The chemical problem at this site is to satisfy charged and nonpolar groups side by side: a helix presents an arginine and two glutamates among small alanines, with valines and a proline nearby. The target is a toxin co-regulated pilus biosynthesis Q family protein from Xanthomonadaceae, and the binder is an antibody Fv.

Target sequence: MNRLSDVTHAIPLQQTHVYQSSPTDSTLKGLLTRWAKDGGMTLSYLHPNDYTLYVPVGDIRTTSIVEAAAELSRAYAGQGVVVSVEKSRIIVSVAGGSTDVEPLPAAGIAPMSPTPAR

Starting design: VH: EVQLVQSGAEVKKPGSSVKVSCKASGYTSLEYFMHWVRQAPGQGLEWIGEIFVSADYAKYNQKFKDRATLTVDKSTSTAYMELSSLRSEDTAVYYCARLMFLPGYLGLDVWGQGTLVTVSS VL: DIQMTQSPSSVSASVGDRVTITCKASQSIYNYYAWYQQKPGKSPKLLIYKAPGSQSGVPSRFSDSGSGTDFTLTISSLQPEDFATYFCQQYSLKSTTFGGGTKVEIK

Computed backbone of the complex, before any changes:
């Protein structure tokens, strides 16, 4: 017969998410799709190319999605890829492409021209 | 043109702190790393750390991890490097320098003019 | 951290000479290194960087080579304006490290 305990114990409702590569990940887009799902976020993949994962990506291990995005941006900087986080959204874009927020009343199509480096 | 303009020279006592500013102009994106590098008189370049400006996320050389703080004010496009517990060996020119995420660009392509920090008793 | 050993620490050369500067990384660098030129009293200037399809604004007498851990900068015919100190740099996920520098003096 089942008897309830005389005491209660805390059972954590949330586990810390660790952002890292998995053997099932093969591409940047696939990895970020999984991270977005695991973190309850959406993914906006605005870069025209996907990329294979490579050795430095395997060194990324963190509980912070902001840190993970910065580390990916560093890993793919030579490919012109930026990974950023805004609110509950992971954004992958072309480096130097416009991500500026325009005022809503005057909103037009976001600029696609390169951002000047100098 | 993109420019990085740093705050002026400082003279500090041992044990105090210094905060160097680096204002970026000519940028339309916040998607770059700002690096901080110092050069003691007659010496080479020493990396202090970097901050990813859009994410406000900093990473440090382990040598400076306990004493350096990198921050950014996005509204003014100004990065800051604060170094605490100053000693005489911290006397150096401190540079900010940009790493930009443009296709075909890799490396610190824009440098500030440098800020001389002198630590003397 | 990745250590960068740069040699020689200085070189005296004449205009027209070929100058070679080497850097050795303590471990492999994945496509990311750079060379900088610094003249007295000035900020460092990006000279050469490793990225696909890029080598903009650098005189043709400057070239680089190498892979893995060993990298060279070559000045094929030294000019008076090349008197400077040269630094290599590695760029990894964990850190950025500079070589100790090579001072090129005109004889």
């Amino acid at each position: 017969m089942n008897r309830l305990s005389d005491v209660t114990h805390a059972i954590p409702l949330q586990q810390t998410h660790v952002y890292q590569s998995s053997p099932t990940d093969s591409t940047l887009k696939g990895l970020l799709t999984r991270w977005a799902k695991d973190g309850g976020m959406t993914l906006s993949y605005l870069h025209p190319n996907d990329y294979t994962l490579y050795v430095p990506v395997g060194d990324i291990r963190t509980t912070s999605i902001v840190e993970a995005a910065a580390e990916l941006s560093r890993a793919y900087a030579g490919q012109g890829v930026v990974v950023s986080v805004e609110k509950s959204r992971i954004i992958v874009s072309v480096a130097g492409g416009s991500t500026d927020v325009e005022p809503l009343p005057a909103a037009g199509i976001a600029p696609m021209s390169p951002t000047p480096a100098r | 043109e993109v420019q990085l303009v740093q705050s002026g020279a400082e003279v500090k006592k041992p044990g105090s702190s210094v905060k160097v500013s680096c204002k970026a102009s000519g940028y339309t994106s916040l998607e770059y790393f700002m690096h901080w590098v110092r050069q003691a008189p007659g010496q080479g370049l020493e990396w202090i750390g970097e901050i990813f400006v859009s994410a406000d996320y900093a990473k440090y050389n382990q040598k400076f991890k306990d004493r350096a703080t990198l921050t950014v004010d996005k509204s003014t496009s100004t990065a800051y490097m604060e170094l605490s517990s100053l000693r005489s060996e911290d006397t150096a020119v401190y540079y900010c320098a940009r790493l930009m995420f443009l296709p075909g660009y890799l490396g610190l392509d824009v440098w500030g003019q440098g800020t001389l920090v002198t630590v003397s008793s | 951290d990745i250590q960068m050993t740069q040699s020689p620490s200085s070189v005296s050369a004449s205009v027209g000479d070929r100058v070679t500067i080497t850097c050795k990384a303590s471990q492999s660098i994945y496509n990311y290194y750079a060379w900088y030129q610094q003249k007295p009293g000035k900020s460092p200037k990006l000279l050469i960087y490793k990225a696909p399809g890029s080598q903009s604004g650098v005189p043709s007498r400057f070239s680089d080579s190498g892979s893995g851990t060993d990298f060279t900068l070559t000045i094929s015919s030294l000019q008076p304006e090349d008197f400077a100190t040269y630094f290599c740099q590695q760029y990894s996920l964990k850190s950025t490290t500079f070589g100790g520098g090579t001072k090129v003096e005109i004889k």

All structures and binding effects here are inferred by computation, not observed. Residues are numbered sequentially along the target, the antibody's heavy chain (HC) and its light chain (LC). Each step compares a variant with the parent, the best design so far.

## Step 1: HC position 99

Under HC p.Leu99Phe, interaction with the target is predicted to be disfavoured. This CDR-H3 leucine only grazes target Arg74. The variant cannot be placed reliably, so the cause is unclear, and leucine stays.

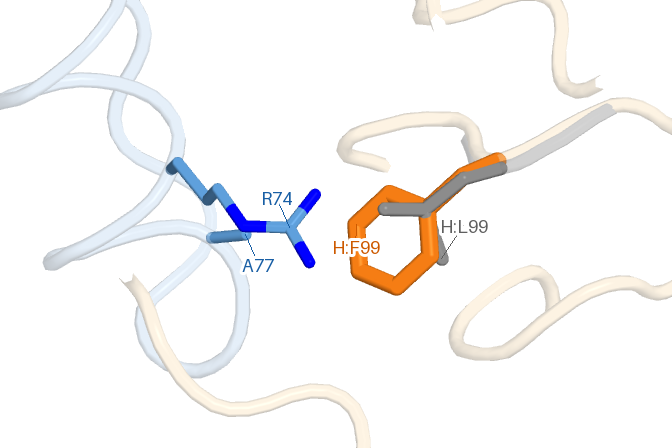
HC p.Leu99Phe overlaid on the parent's pose, with the old side chain gray, the new one orange, and target Arg74 and Ala77 blue. These views use one predicted model apiece and draw its polar contacts as dashes; a bond that most other predictions lack is treated as absent in the text.

## Step 2: HC position 29

In predicted binding, HC p.Ser29Arg is neither a gain nor a loss. Neither side chain holds a target contact from this CDR-H1 position. The pose shifts and HC Leu106 meets target Ala77, without net benefit, so the parent stands.

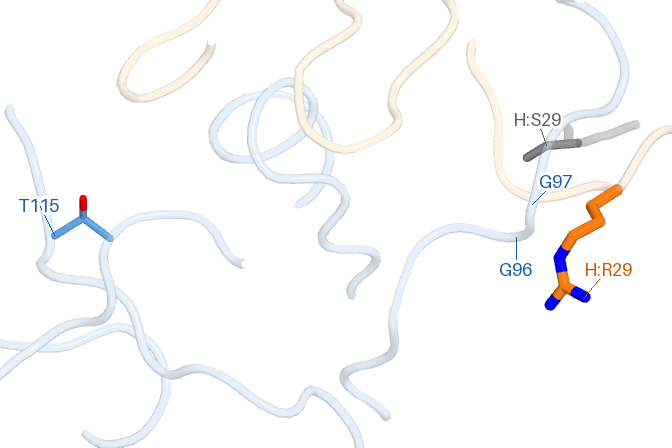
HC p.Ser29Arg with target Gly96, Gly97 and Thr115.

## Step 3: HC position 33

Binding after HC p.Phe33Thr is predicted to be weaker. The CDR-H1 phenylalanine lies against target Arg74, while the threonine variant has no trustworthy pose. An aromatic ring offers arginine a broad surface that a short polar side chain probably cannot replace. Phenylalanine stays.

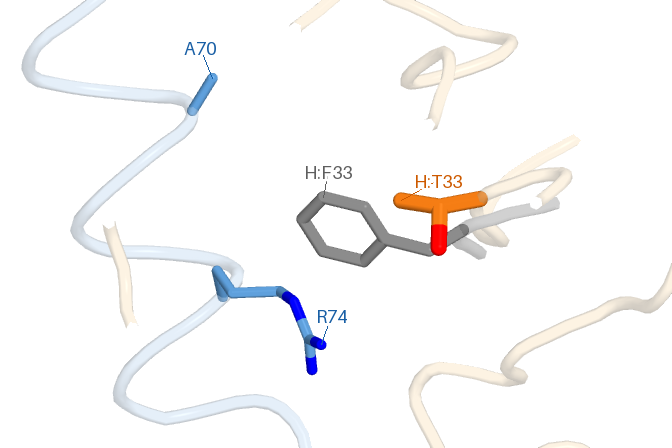
HC p.Phe33Thr with target Ala70 and Arg74.

## Step 4: HC position 109

For HC p.Asp109Gln, the predicted call is no real effect on binding. This CDR-H3 position has no lasting target contact, charged or neutral. As the pose adjusts, LC Tyr32 replaces LC Tyr30 against target Pro56. The swap is dropped.

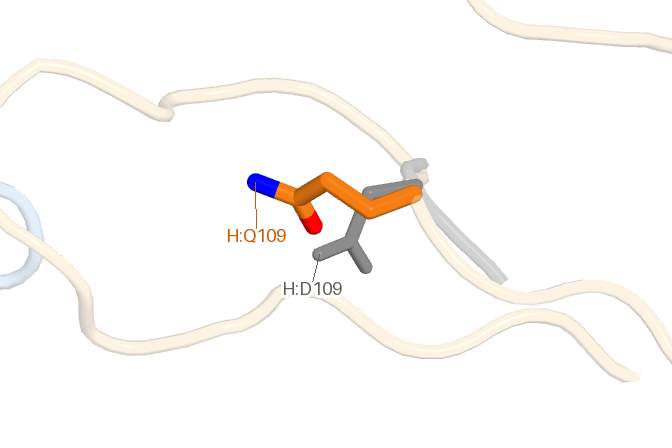
HC p.Asp109Gln, with the parent overlaid on the new pose.

## Step 5: HC position 101 and LC position 92

Together, HC p.Phe101Ile + LC p.Ser92Gly make the binder superior to the parent in modelled binding. In CDR-H3, isoleucine keeps phenylalanine's contacts with target Ala77, Val82 and Ala95, and trades Ser73 for Gly80. In CDR-L3, glycine preserves the hydrogen bond to target Arg74, which comes from the backbone and needs no side chain.

In the shifted pose, HC Glu31 hydrogen-bonds to the backbone of target Gly96, HC Leu99 settles against target Arg74, and HC Leu102 pairs backbone to backbone with target Ala77. Smaller side chains may let the loops seat more closely, though neither swap can be credited alone. Both are carried forward.

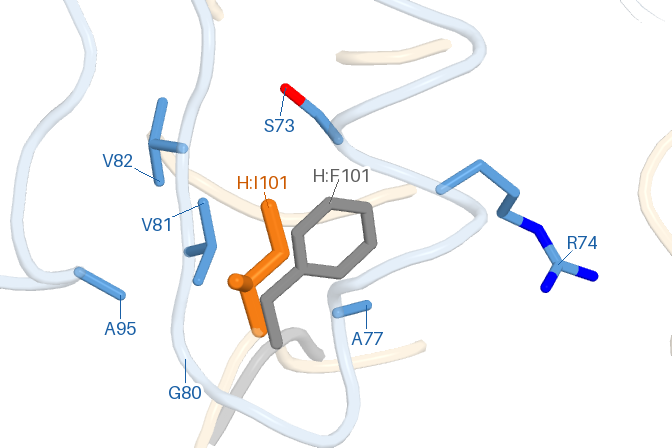
HC p.Phe101Ile with target residues including Ser73, Ala77, Gly80, Val82 and Ala95.

## Step 6: HC position 52

Under HC p.Phe52Arg, interaction is predicted to be strongly disfavoured. The CDR-H2 ring covers target Ala70 and Ser73 on the helix, and no dependable pose emerges with arginine. A flexible, charged side chain is probably a poor cover for these small, uncharged residues. Phenylalanine is retained.

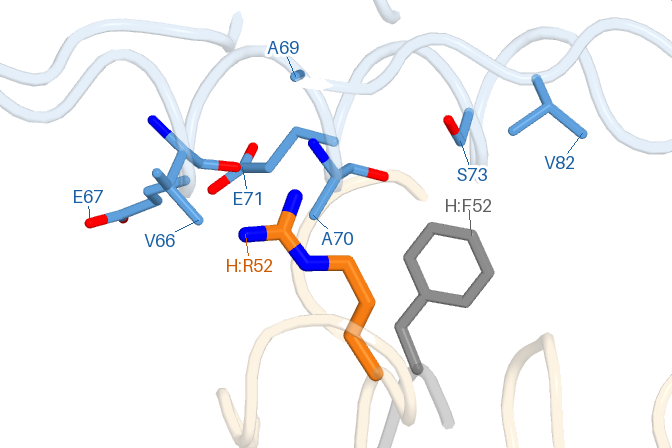
HC p.Phe52Arg overlaid on the parent's pose, with target residues including Glu67, Ala70, Glu71 and Ser73.

## Step 7: HC position 105

In computed binding, HC p.Tyr105Trp is neither an advance nor a setback. The CDR-H3 tyrosine just brushes target Gly78, and the larger tryptophan finds no stable partner. The pose moves and LC Gly92 loses its hydrogen bond to target Arg74, at no evident cost. Tyrosine stays.

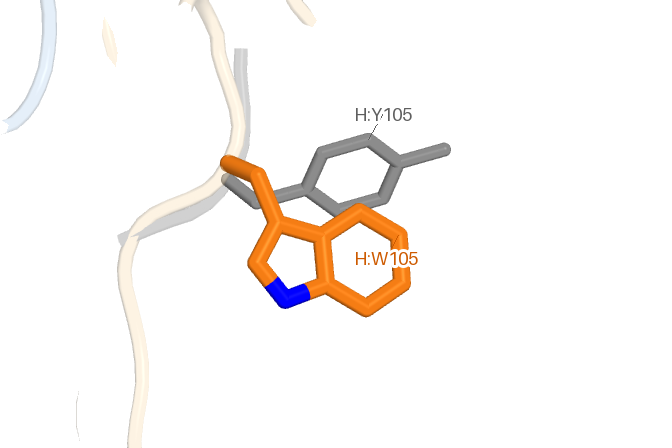
HC p.Tyr105Trp, with the parent overlaid on the new pose.

## Step 8: HC position 109 and LC position 30

Binding after HC p.Asp109Thr + LC p.Tyr30Arg is expected to be weaker. HC position 109 still lacks a steady contact, and the CDR-L1 arginine rests on target Val55 as tyrosine does.

Elsewhere, LC Tyr32 gains target Pro56, but HC Leu99 loses its packing against target Arg74 and LC Lys94 leaves target Asp59. HC Glu50 also approaches target Glu71, bringing negative charges together. These indirect changes may explain the decline, which cannot be assigned to either swap. Neither is kept.

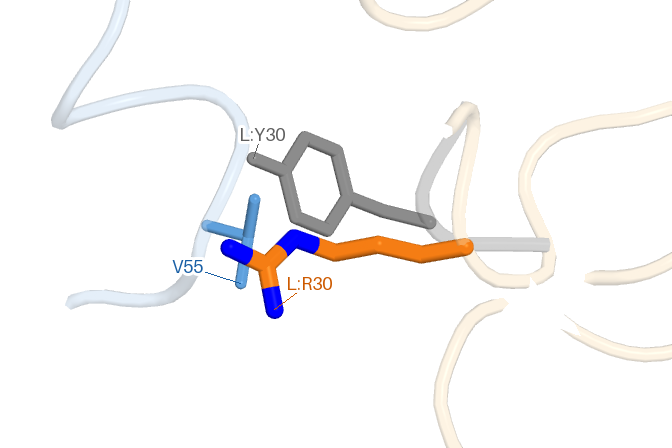
LC p.Tyr30Arg with target Val55, the parent overlaid on the new pose.

## Step 9: LC position 30

For LC p.Tyr30Gly, the prediction is essentially unchanged binding. Removing the side chain gives up the contact with target Val55, which suggests that this contact contributes little. The parent stands.

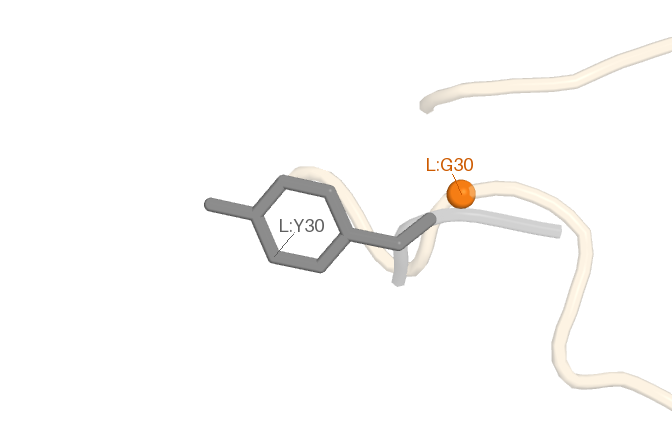
LC p.Tyr30Gly, with the parent overlaid on the new pose.

## Step 10: LC position 91

LC p.Tyr91Leu is predicted to make the binder superior to the parent. Both side chains only skim target Arg74 from CDR-L3, so the contacts do not explain the gain. The pose shifts, perhaps because a smaller residue lets the loops settle differently. Leucine is carried forward.

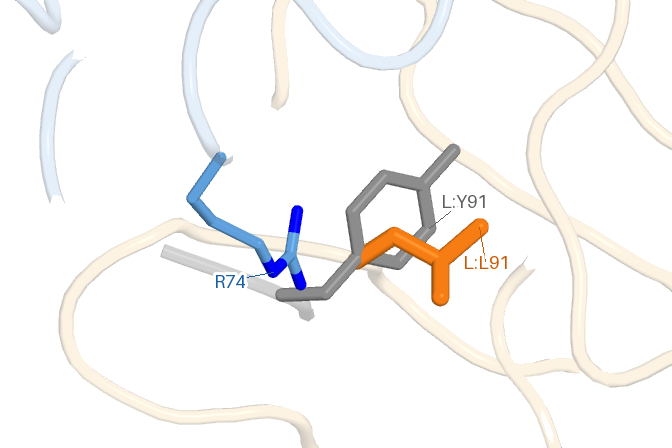
LC p.Tyr91Leu with target Arg74.

## Step 11: HC position 99

Under HC p.Leu99Phe, interaction is now predicted to be unaffected. Phenylalanine keeps leucine's contact with target Arg74 and adds Ala77, while HC Lys59 stops packing against target Glu71. Leucine stays, but the contrast with step 1 shows that a swap's effect can depend on its parent.

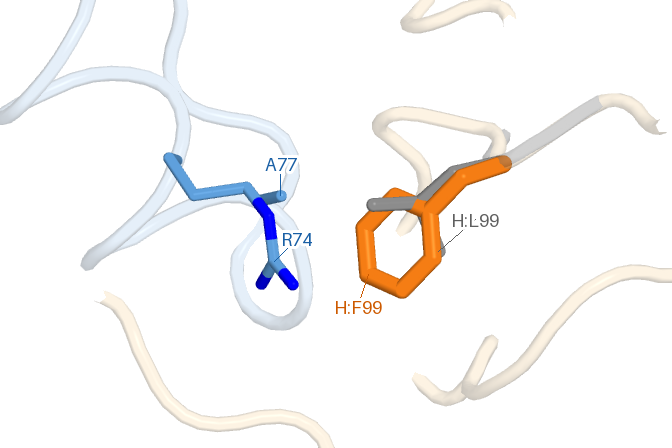
HC p.Leu99Phe with target Arg74 and Ala77, the parent overlaid on the new pose.

## Step 12: LC position 54

In modelled binding, LC p.Ser54Thr is neither a gain nor a loss. Neither residue engages the target steadily from CDR-L2, so the added methyl group presumably has nothing to cover. Serine stays.

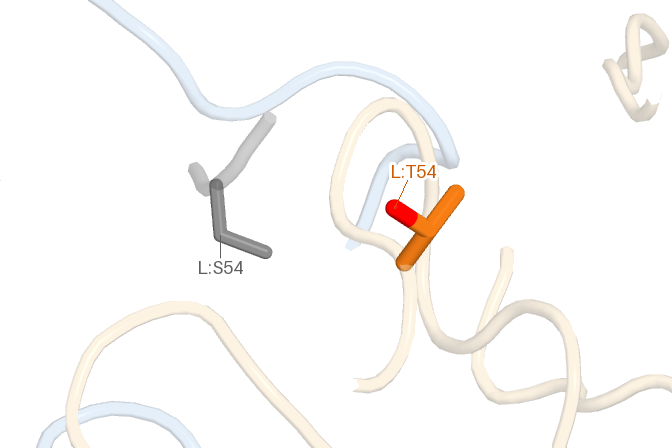
LC p.Ser54Thr, with the parent overlaid on the new pose.

## Step 13: HC position 99

Binding after HC p.Leu99His is predicted to be stronger. Like leucine, histidine lies against target Arg74. The shifted pose brings framework residue LC Ile48 onto target Ile109, although it also puts HC Lys59 near the like-charged target Arg74. Since phenylalanine brings no gain here, a ring alone seems insufficient, and histidine's compact, polar ring may better suit the charged surroundings. It joins the parent.

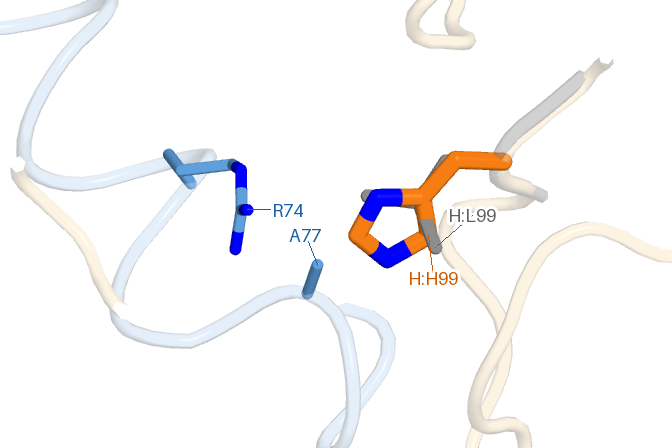
HC p.Leu99His with target Arg74 and Ala77, the parent overlaid on the new pose.

## Step 14: HC position 105

For HC p.Tyr105Arg, the predicted call is no appreciable change in binding. In this parent, tyrosine rests on target Leu104. Arginine keeps that contact and hydrogen-bonds to the backbone of target Glu102, but LC Ile48 loses target Ile109. The changes may cancel, and tyrosine stays.

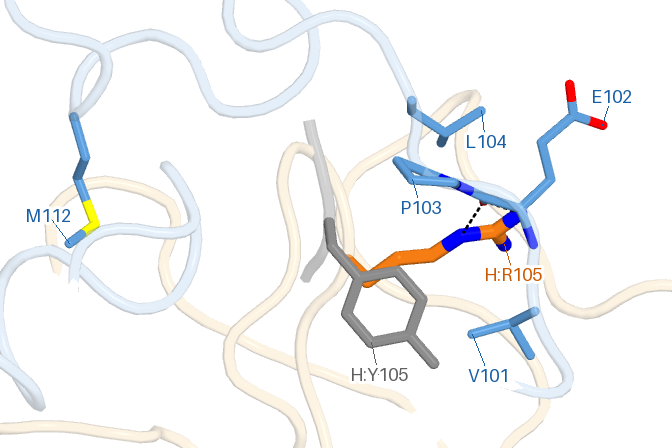
HC p.Tyr105Arg with target Val101, Glu102, Pro103, Leu104 and Met112.

## Step 15: HC position 100

HC p.Met100Tyr is expected to leave the binder inferior to the parent. The CDR-H3 methionine hardly reaches target Ala77, whereas tyrosine lies against target Val101. The pose shifts and LC Ile48 parts from target Ile109, but step 14 tolerates that same loss, so the contacts leave this decline unexplained. Methionine stays.

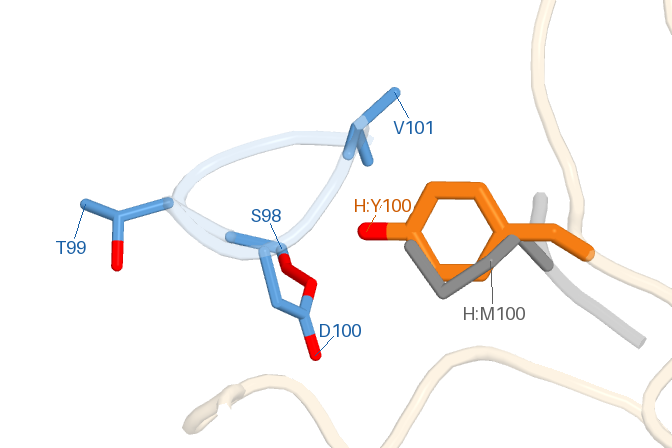
HC p.Met100Tyr with target Ser98, Thr99, Asp100 and Val101.

## Step 16: HC position 105

Under HC p.Tyr105Leu, interaction is predicted to be largely unaffected. Leucine gives up target Leu104 and merely grazes Gly78, and LC Ile48 again loses target Ile109. These loop contacts appear dispensable. The swap is not kept.

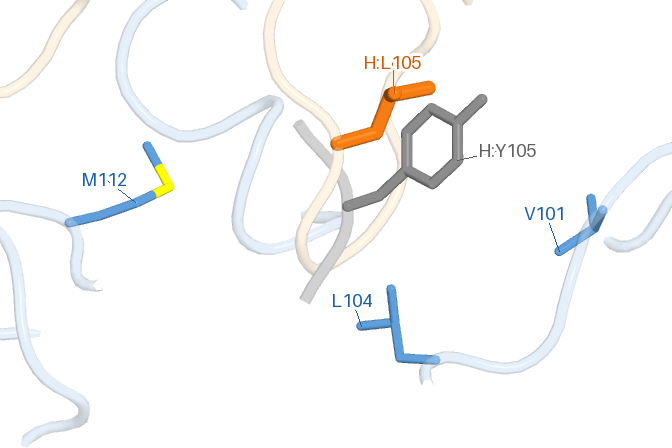
HC p.Tyr105Leu with target Val101, Leu104 and Met112.

## What the predictions favour

The best design carries HC p.Leu99His + HC p.Phe101Ile + LC p.Tyr91Leu + LC p.Ser92Gly. Its interface is confidently modelled, and its predicted binding is far better than the starting design's.

Final sequence: VH: EVQLVQSGAEVKKPGSSVKVSCKASGYTSLEYFMHWVRQAPGQGLEWIGEIFVSADYAKYNQKFKDRATLTVDKSTSTAYMELSSLRSEDTAVYYCARHMILPGYLGLDVWGQGTLVTVSS VL: DIQMTQSPSSVSASVGDRVTITCKASQSIYNYYAWYQQKPGKSPKLLIYKAPGSQSGVPSRFSDSGSGTDFTLTISSLQPEDFATYFCQQLGLKSTTFGGGTKVEIK

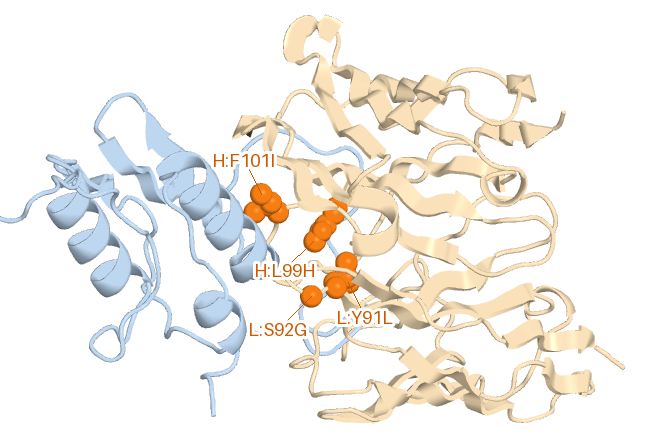
The final complex, with the target pale blue, the binder pale orange and the changed side chains as orange spheres.

The predictions favour a binder built around target Arg74. It receives a salt bridge from HC Glu50, ring contacts from HC Phe33 and His99, nonpolar packing from LC Leu93, and backbone hydrogen bonds from LC Leu91 and Gly92. Histidine is preferred to leucine at HC 99, and leucine to tyrosine at LC 91.

Along the helix, the models favour an aromatic residue at HC 52 over target Ala70 and Ser73, while HC Tyr57 and Lys59 supply polar partners for target Glu71. The patch around target Ala77, Val82 and Ala95 takes a branched hydrophobic residue at HC 101, a choice tested only alongside glycine at LC 92.

The predictions argue against arginine at HC 52 above all, and also against threonine at HC 33, tyrosine at HC 100, and the pairing of HC Thr109 with LC Arg30. HC 105 accepts aromatic, charged and aliphatic side chains without benefit, a reminder that an extra contact need not improve predicted binding.